Interviewer: The target is a PH domain-containing protein from Oomycota.

Its sequence: MLHLEGFLVKRGERVKNWKRRFFTFQNGALAYKKNAREETPVIRREYIENVFYYGGIKHGFCAHLSSGRILYLSAPTEEEATRWYDVFEAYVYRQQLAMEKMRLTAKKHLDPIQESTMECLECM

The starting minibinder: MSERERESEREWILEQLLRILAEAREAGPVLTLFEILRLAQQILLAAKADPGPIFSFNKRRWRRRRAAAQ

In silico complex, binder last:
Amino acid sequence: MLHLEGFLVKRGERVKNWKRRFFTFQNGALAYKKNAREETPVIRREYIENVFYYGGIKHGFCAHLSSGRILYLSAPTEEEATRWYDVFEAYVYRQQLAMEKMRLTAKKHLDPIQESTMECLECM
Amino acid sequence: MSERERESEREWILEQLLRILAEAREAGPVLTLFEILRLAQQILLAAKADPGPIFSFNKRRWRRRRAAAQ
């Protein structure tokens, strides 16, 4: 279970000014709203596909979103930036590993003779 | 984007990849091809971020992630 919530500063998409938003991350879905109040509507919710460190702002990091956008983020402290980055990275790593396992399984079904089948026969 | 700027970006990307591969070789044989390609993907994304970013690499996190994956 990968989730985290808290305030981050994000770069606006059109004006490219930095805005404070309340973020919630839950199992790959990243959402933000203007404040932490329950009744405040969510401005946007997207899945992340990747994360990387960003040097354009103090304690900066970026989320590569499923839409293709890059979300530019900054945490109040280095410790918080690390916590967010590590949670994003753990999710992304898990998803990419799962996709790699599926790719290897599909390749196995396309090969005329599987190495594991040959190894099994040799053990017998 | 000018040709000089494009060439500088390619050189920066290549330098980051070579540095990571050298550190992986120094750290031993535990980095898989999957993990190396993942890092390369992150470097390429960082190179496209606006303004042109400097990718930050942390050996401690790299080793910690590798251990968790095993």

Designer: Every structure and binding verdict here is a prediction from a modelled interface, not a measurement.

Interviewer: True or false: R65N, in the binder's third helix, makes it bind less tightly than the starting design, our baseline.

Designer: False; predicted binding is roughly equal. Arg65 forms a salt bridge with the target's Glu89 and rests against Tyr93, while the shorter, neutral Asn keeps no lasting contact. Those interactions seem dispensable, and the baseline stays.

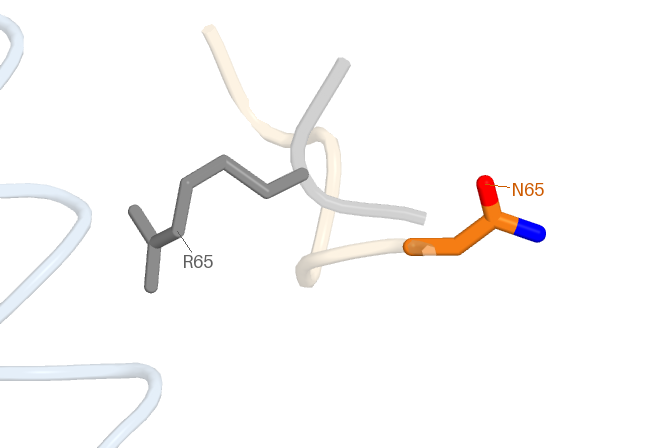
R65N, with no target residue near enough to draw; close-ups show old side chains in gray, new ones in orange and target residues in blue. Throughout, dashed lines are the polar contacts of just the one model drawn; some don't hold up in repeat predictions, and the text doesn't count them.

Interviewer: Would D50F, in the loop after the second helix, be worth keeping?

Designer: No, predicted binding declines sharply. The backbone of Asp50 hydrogen-bonds to the target's Tyr72, but with Phe the model finds no reliable placement for the binder. A large, greasy ring may be hard to accommodate here.

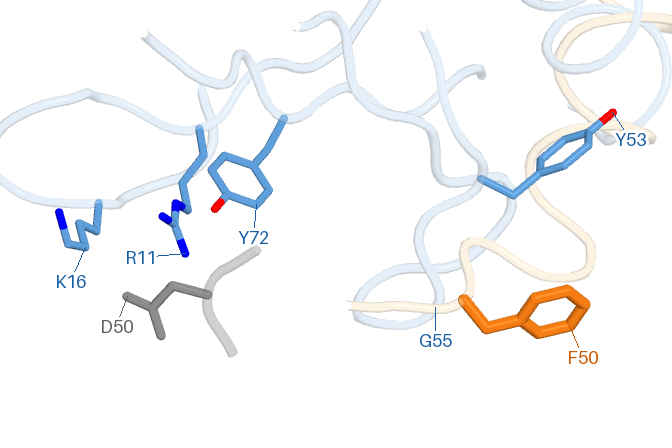
D50F laid onto the baseline pose, near the target's Arg11, Lys16 and Tyr72.

Interviewer: Does A49V, next door, give a stronger or weaker binder?

Designer: Much weaker, by prediction. Ala49 nestles among the target's Phe52, Tyr54 and Tyr72, and the Val variant has no convincing docked position. Those rings probably leave room for a methyl group but not a branched side chain.

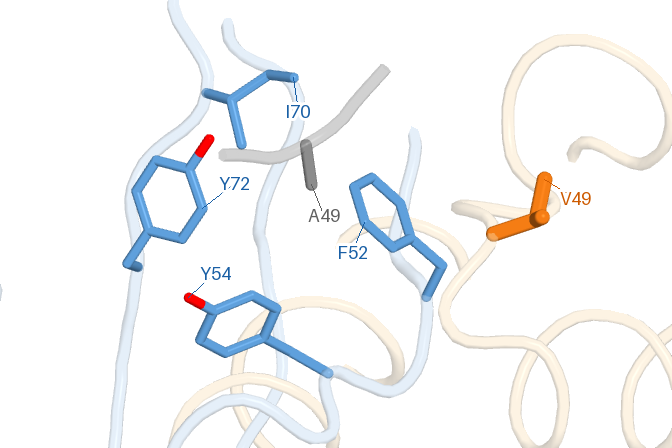
A49V laid onto the baseline pose, with the target's Phe52, Tyr54 and Tyr72.

Interviewer: True or false: R38Y, in the second helix, loosens binding.

Designer: True, it is predicted to bind far less tightly. Arg38 pairs with the target's Glu89, lies against Tyr93 and hydrogen-bonds to Gln96. With Tyr the modelled complex becomes uncertain, plausibly because a rigid, neutral ring cannot replace a long, flexible cation.

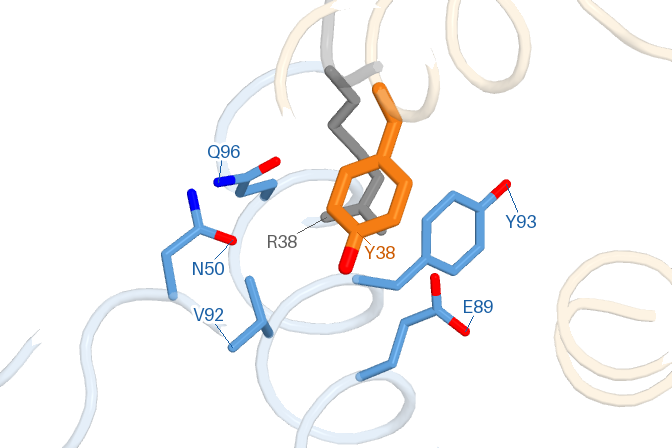
R38Y beside the target's Glu89, Tyr93 and Gln96.

Interviewer: Is Q42N, one helical turn along, worth adopting?

Designer: No, computed binding falls steeply. Gln42 hydrogen-bonds to the target's Asn50, Glu89 and the backbone of Val51. Asn offers the same amide on a chain one carbon shorter, yet yields no dependable pose, which suggests that reach matters.

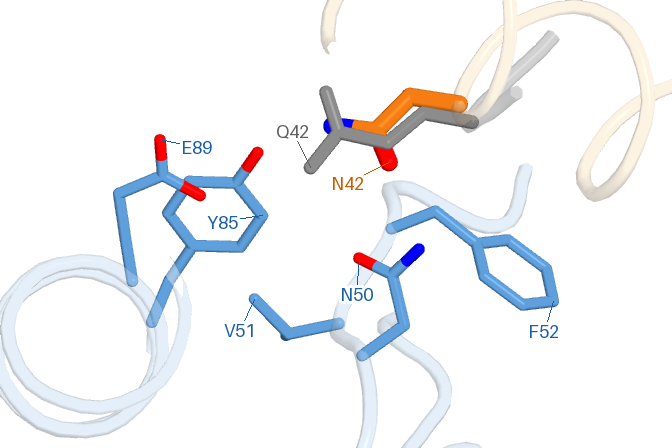
Q42N with the target's Asn50, Val51 and Glu89.

Interviewer: Would you call R38K stronger or weaker?

Designer: Far weaker in the prediction. Lys keeps the positive charge that suits the target's Glu89, but the binder no longer docks convincingly. With the Tyr result, this suggests the site needs arginine's broad guanidinium group, which can form a salt bridge and further hydrogen bonds at once.

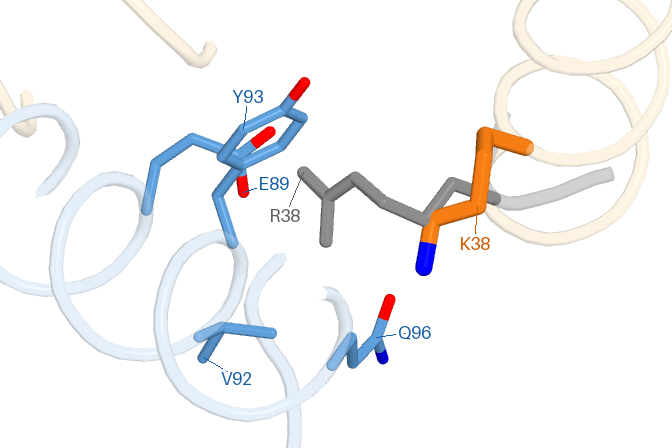
R38K laid onto the baseline pose, with the target's Glu89, Tyr93 and Gln96.

Interviewer: True or false: A69Y, in the binder's tail, weakens binding.

Designer: False; the two are predicted to bind about equally. Ala69 has no regular partner, while Tyr leans on the target's Tyr93. A contact from a presumably mobile tail may be worth little, and Ala stays.

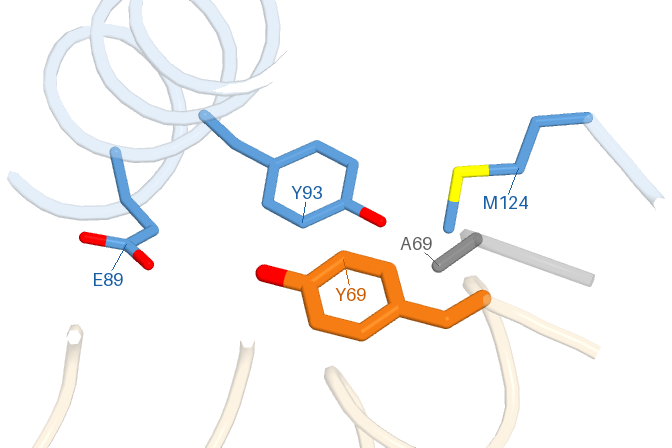
A69Y near the target's Glu89, Tyr93 and Met124.

Interviewer: Would Q42I be a swap to keep?

Designer: No, expected binding drops heavily, and the model cannot settle on a complex. The Ile side chain can form none of the hydrogen bonds Gln42 makes with the target's Asn50, Val51 and Glu89. Taken with Asn, it implies this position needs both length and polarity.

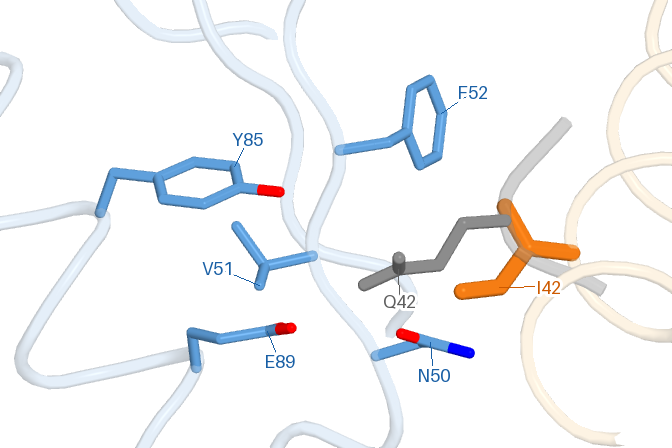
Q42I laid onto the baseline pose, with the target's Asn50, Val51 and Glu89.

Interviewer: Stronger or weaker with E35R, in the second helix?

Designer: Much stronger, as predicted, and it becomes the baseline. Glu35 hydrogen-bonds to the target's Tyr93, whereas Arg lies against that residue, and the pose shifts. In the binder's first helix, Glu5 now meets the target's Gly55, and Glu9 and Trp12 meet Tyr53. Binder Gln42 loses its bond to Asn50, and Leu45 leaves His64. Arginine suits an aromatic neighbour, but the gain may owe as much to the repositioning.

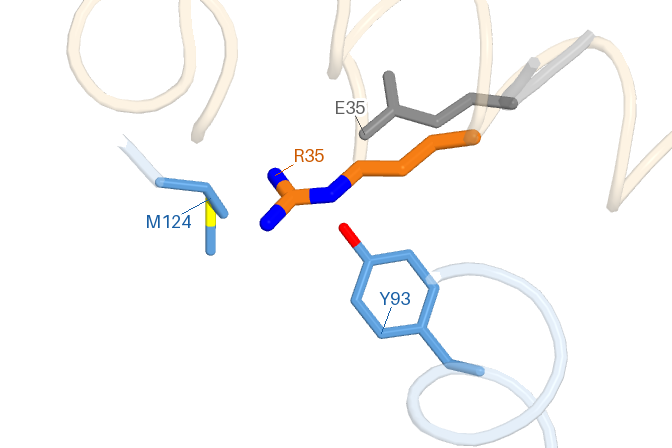
E35R with the target's Tyr93 and Met124.

Interviewer: True or false: R64K, in the third helix, binds less tightly than this baseline.

Designer: False; computed binding is much the same. Arg64 pairs with the target's Asp86 in the starting design, but in this pose neither it nor Lys holds a contact. Binder Gln42 slips off the target's Phe52 at no evident cost. Arg64 stays.

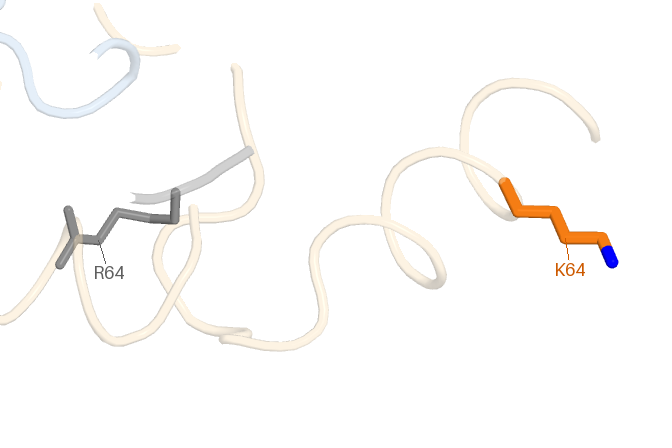
R64K, with no target residue close enough to draw.

Interviewer: Is S8E, in the first helix, worth keeping?

Designer: No, predicted binding declines greatly. Ser8 hydrogen-bonds to the target's Tyr53, and with Glu no trustworthy pose emerges. A longer, charged side chain probably fits poorly where this helix meets the target's strand.

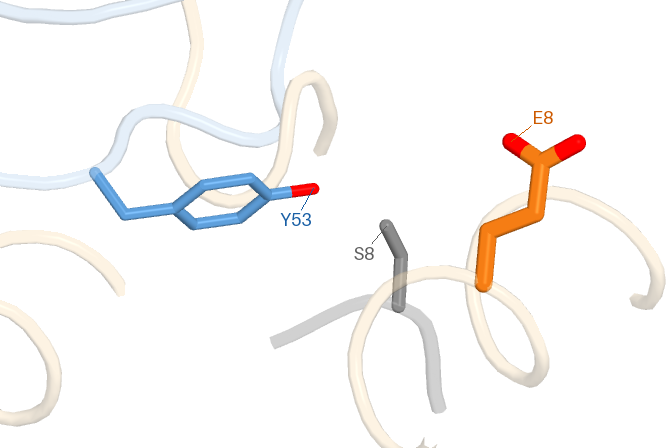
S8E laid onto the baseline pose, beside the target's Tyr53.

Interviewer: Does L37R, in the second helix, make it stronger or weaker?

Designer: Stronger in the model, so it joins E35R in the baseline. Leu37 has no persistent target contact, and Arg sits near the target's Arg103, a like charge that does not explain the gain. The benefit may be indirect: binder Val30 reaches the target's Thr117, Arg35 adds a hydrogen bond to Tyr93, and Leu45 returns to His64.

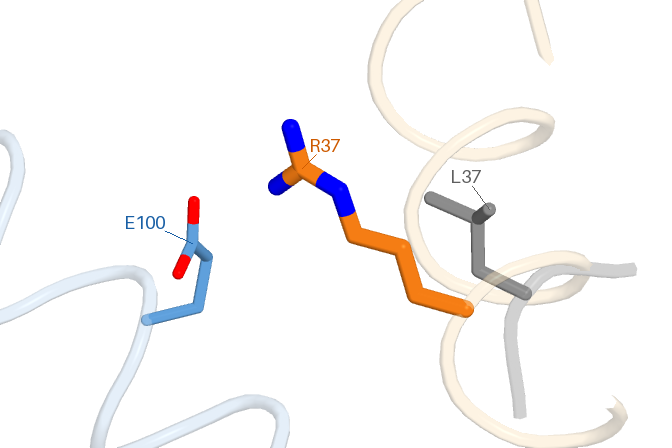
L37R beside the target's Glu100.

Interviewer: True or false: L45I, further down that helix, reduces binding.

Designer: True, and the predicted loss is large. Leu45 fits against the target's Asn50, Phe52 and His64, while the Ile variant cannot be placed with confidence. Ile is equally large and hydrophobic but branches nearer the backbone, so shape is the likely issue.

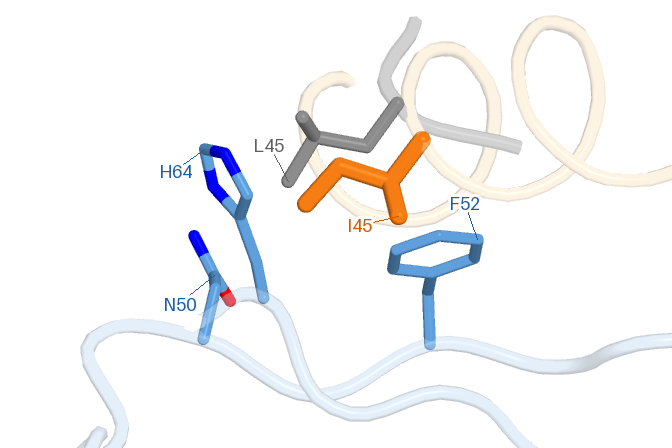
L45I laid onto the baseline pose, with the target's Asn50, Phe52 and His64.

Interviewer: Would you keep L31Y, near the start of the second helix?

Designer: No, modelled binding is far poorer. Leu31 touches the target's Met124, and Tyr extends that to Leu97 and Leu121. However, binder Arg35 loses its hold on the target's Tyr93, and Ser8 its bond to Tyr53. The bigger ring seems to gain local contact at the expense of the wider fit.

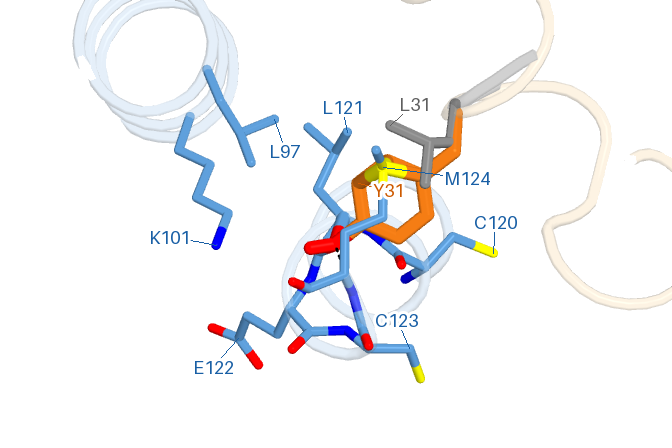
L31Y among the target's Leu97, Leu121 and Met124.

Interviewer: And L31E: stronger or weaker?

Designer: Weaker by prediction, though the drop is smaller. Glu trades the target's Met124 for a hydrogen bond to Tyr93, and the pose moves. Binder Ser8 parts from the target's Tyr53, Phe34 from Glu100 and Leu45 from His64. Both swaps suggest this largely hydrophobic patch prefers a medium-sized nonpolar residue.

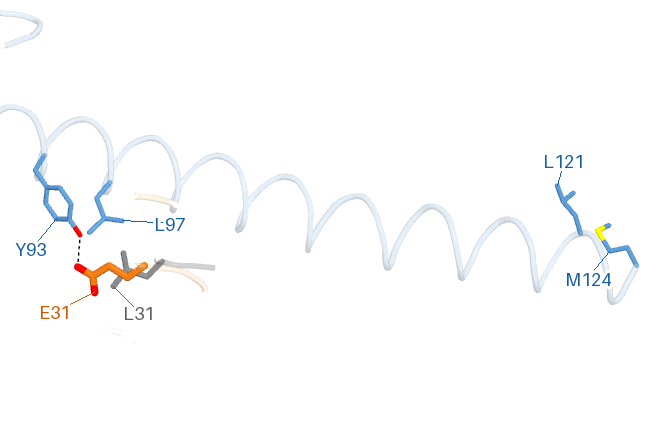
L31E with the target's Tyr93, Leu97, Leu121 and Met124.

Interviewer: True or false: A46D, late in the second helix, makes binding less tight.

Designer: True, far less tight in the prediction. Ala46 sits against the target's Phe52, and Asp leaves the binder without a credible pose. Pressing a carboxylate onto an aromatic ring probably strips away its water with nothing to compensate.

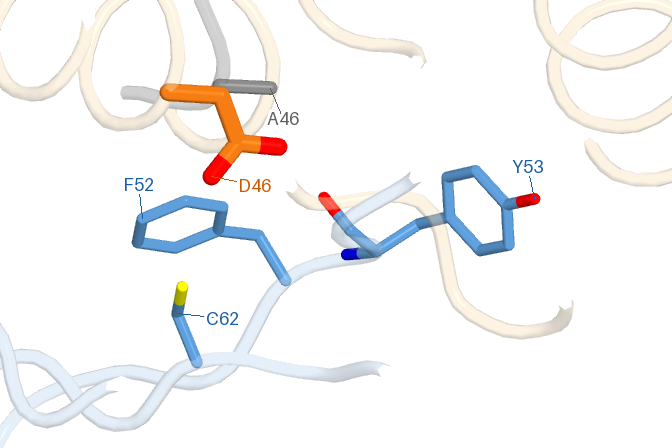
A46D laid onto the baseline pose, with the target's Phe52, Tyr53 and Cys62.

Interviewer: Would R35E, restoring the original residue with Arg37 present, be worth keeping?

Designer: No, predicted binding falls a long way. Glu still hydrogen-bonds to the target's Tyr93 but no longer lies against it, and the pose shifts. Binder Arg38 gains contact with the target's Gln96, and Phe55 with Gly55, but Glu5, Ser8 and Glu9 lose their hold on Gly55 and Tyr53. That supports the idea that Arg35 favors a pose engaging the first helix.

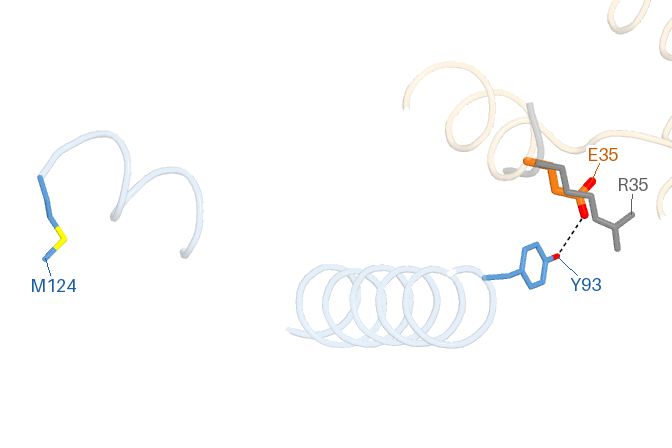
R35E with the target's Tyr93 and Met124.

Interviewer: Is D50T stronger or weaker?

Designer: Neither; predicted binding is comparable, so Asp stays. Asp50 now forms a salt bridge with the target's Arg11 and backbone hydrogen bonds to Tyr54 and Tyr72, while Thr holds no stable contact. The contacts don't explain why that costs so little. The earlier trouble with Phe may reflect bulk more than lost charge.

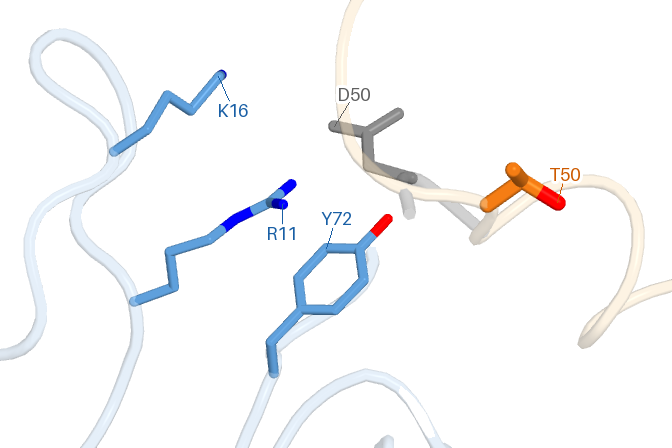
D50T near the target's Arg11, Lys16 and Tyr72.

Interviewer: Which design is best overall?

Designer: The one carrying E35R and L37R, which has a confidently modelled interface and is predicted to bind far better than the start.

Its sequence: MSERERESEREWILEQLLRILAEAREAGPVLTLFRIRRLAQQILLAAKADPGPIFSFNKRRWRRRRAAAQ

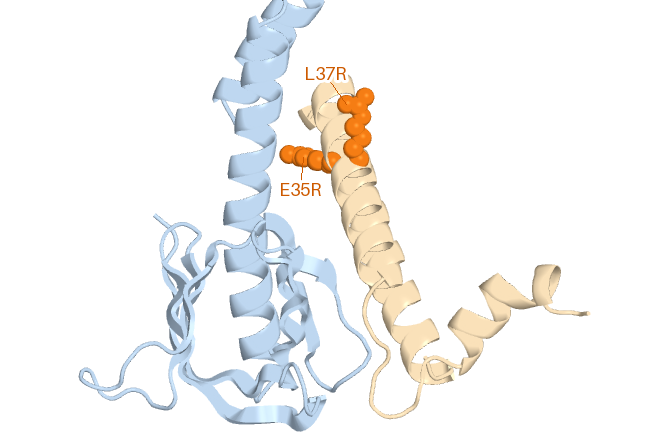
The final complex, with the target in pale blue, the binder in pale orange and the changed side chains, Arg35 and Arg37, as orange spheres.

Interviewer: What does this target want from a binder?

Designer: The predictions favor a second helix that spans the target's helical face and neighbouring strands. On the helical side, they favor binder Arg35 against the target's Tyr93, Arg38 pairing with Glu89, and a medium hydrophobe like Leu31 at Met124. Arg37 helps too, perhaps indirectly. Binder Phe34 also lies on this face, and Gln41 bonds to the target's Asn50 and Gln96, though neither is tested by a swap.

Toward the strands, they favor the long amide of binder Gln42 reaching the target's Val51 backbone, Leu45's shape against Phe52 and His64, and small Ala46 and Ala49 against the aromatic rings. Small, polar Ser8 suits the target's Tyr53.

They disfavor acidic residues at binder positions 8, 31, 35 and 46, and large rings at 31, 38 and 50. Even conservative swaps at 38, 42, 45 and 49 are predicted to be costly, whereas those tried at 64, 65 and 69 change little.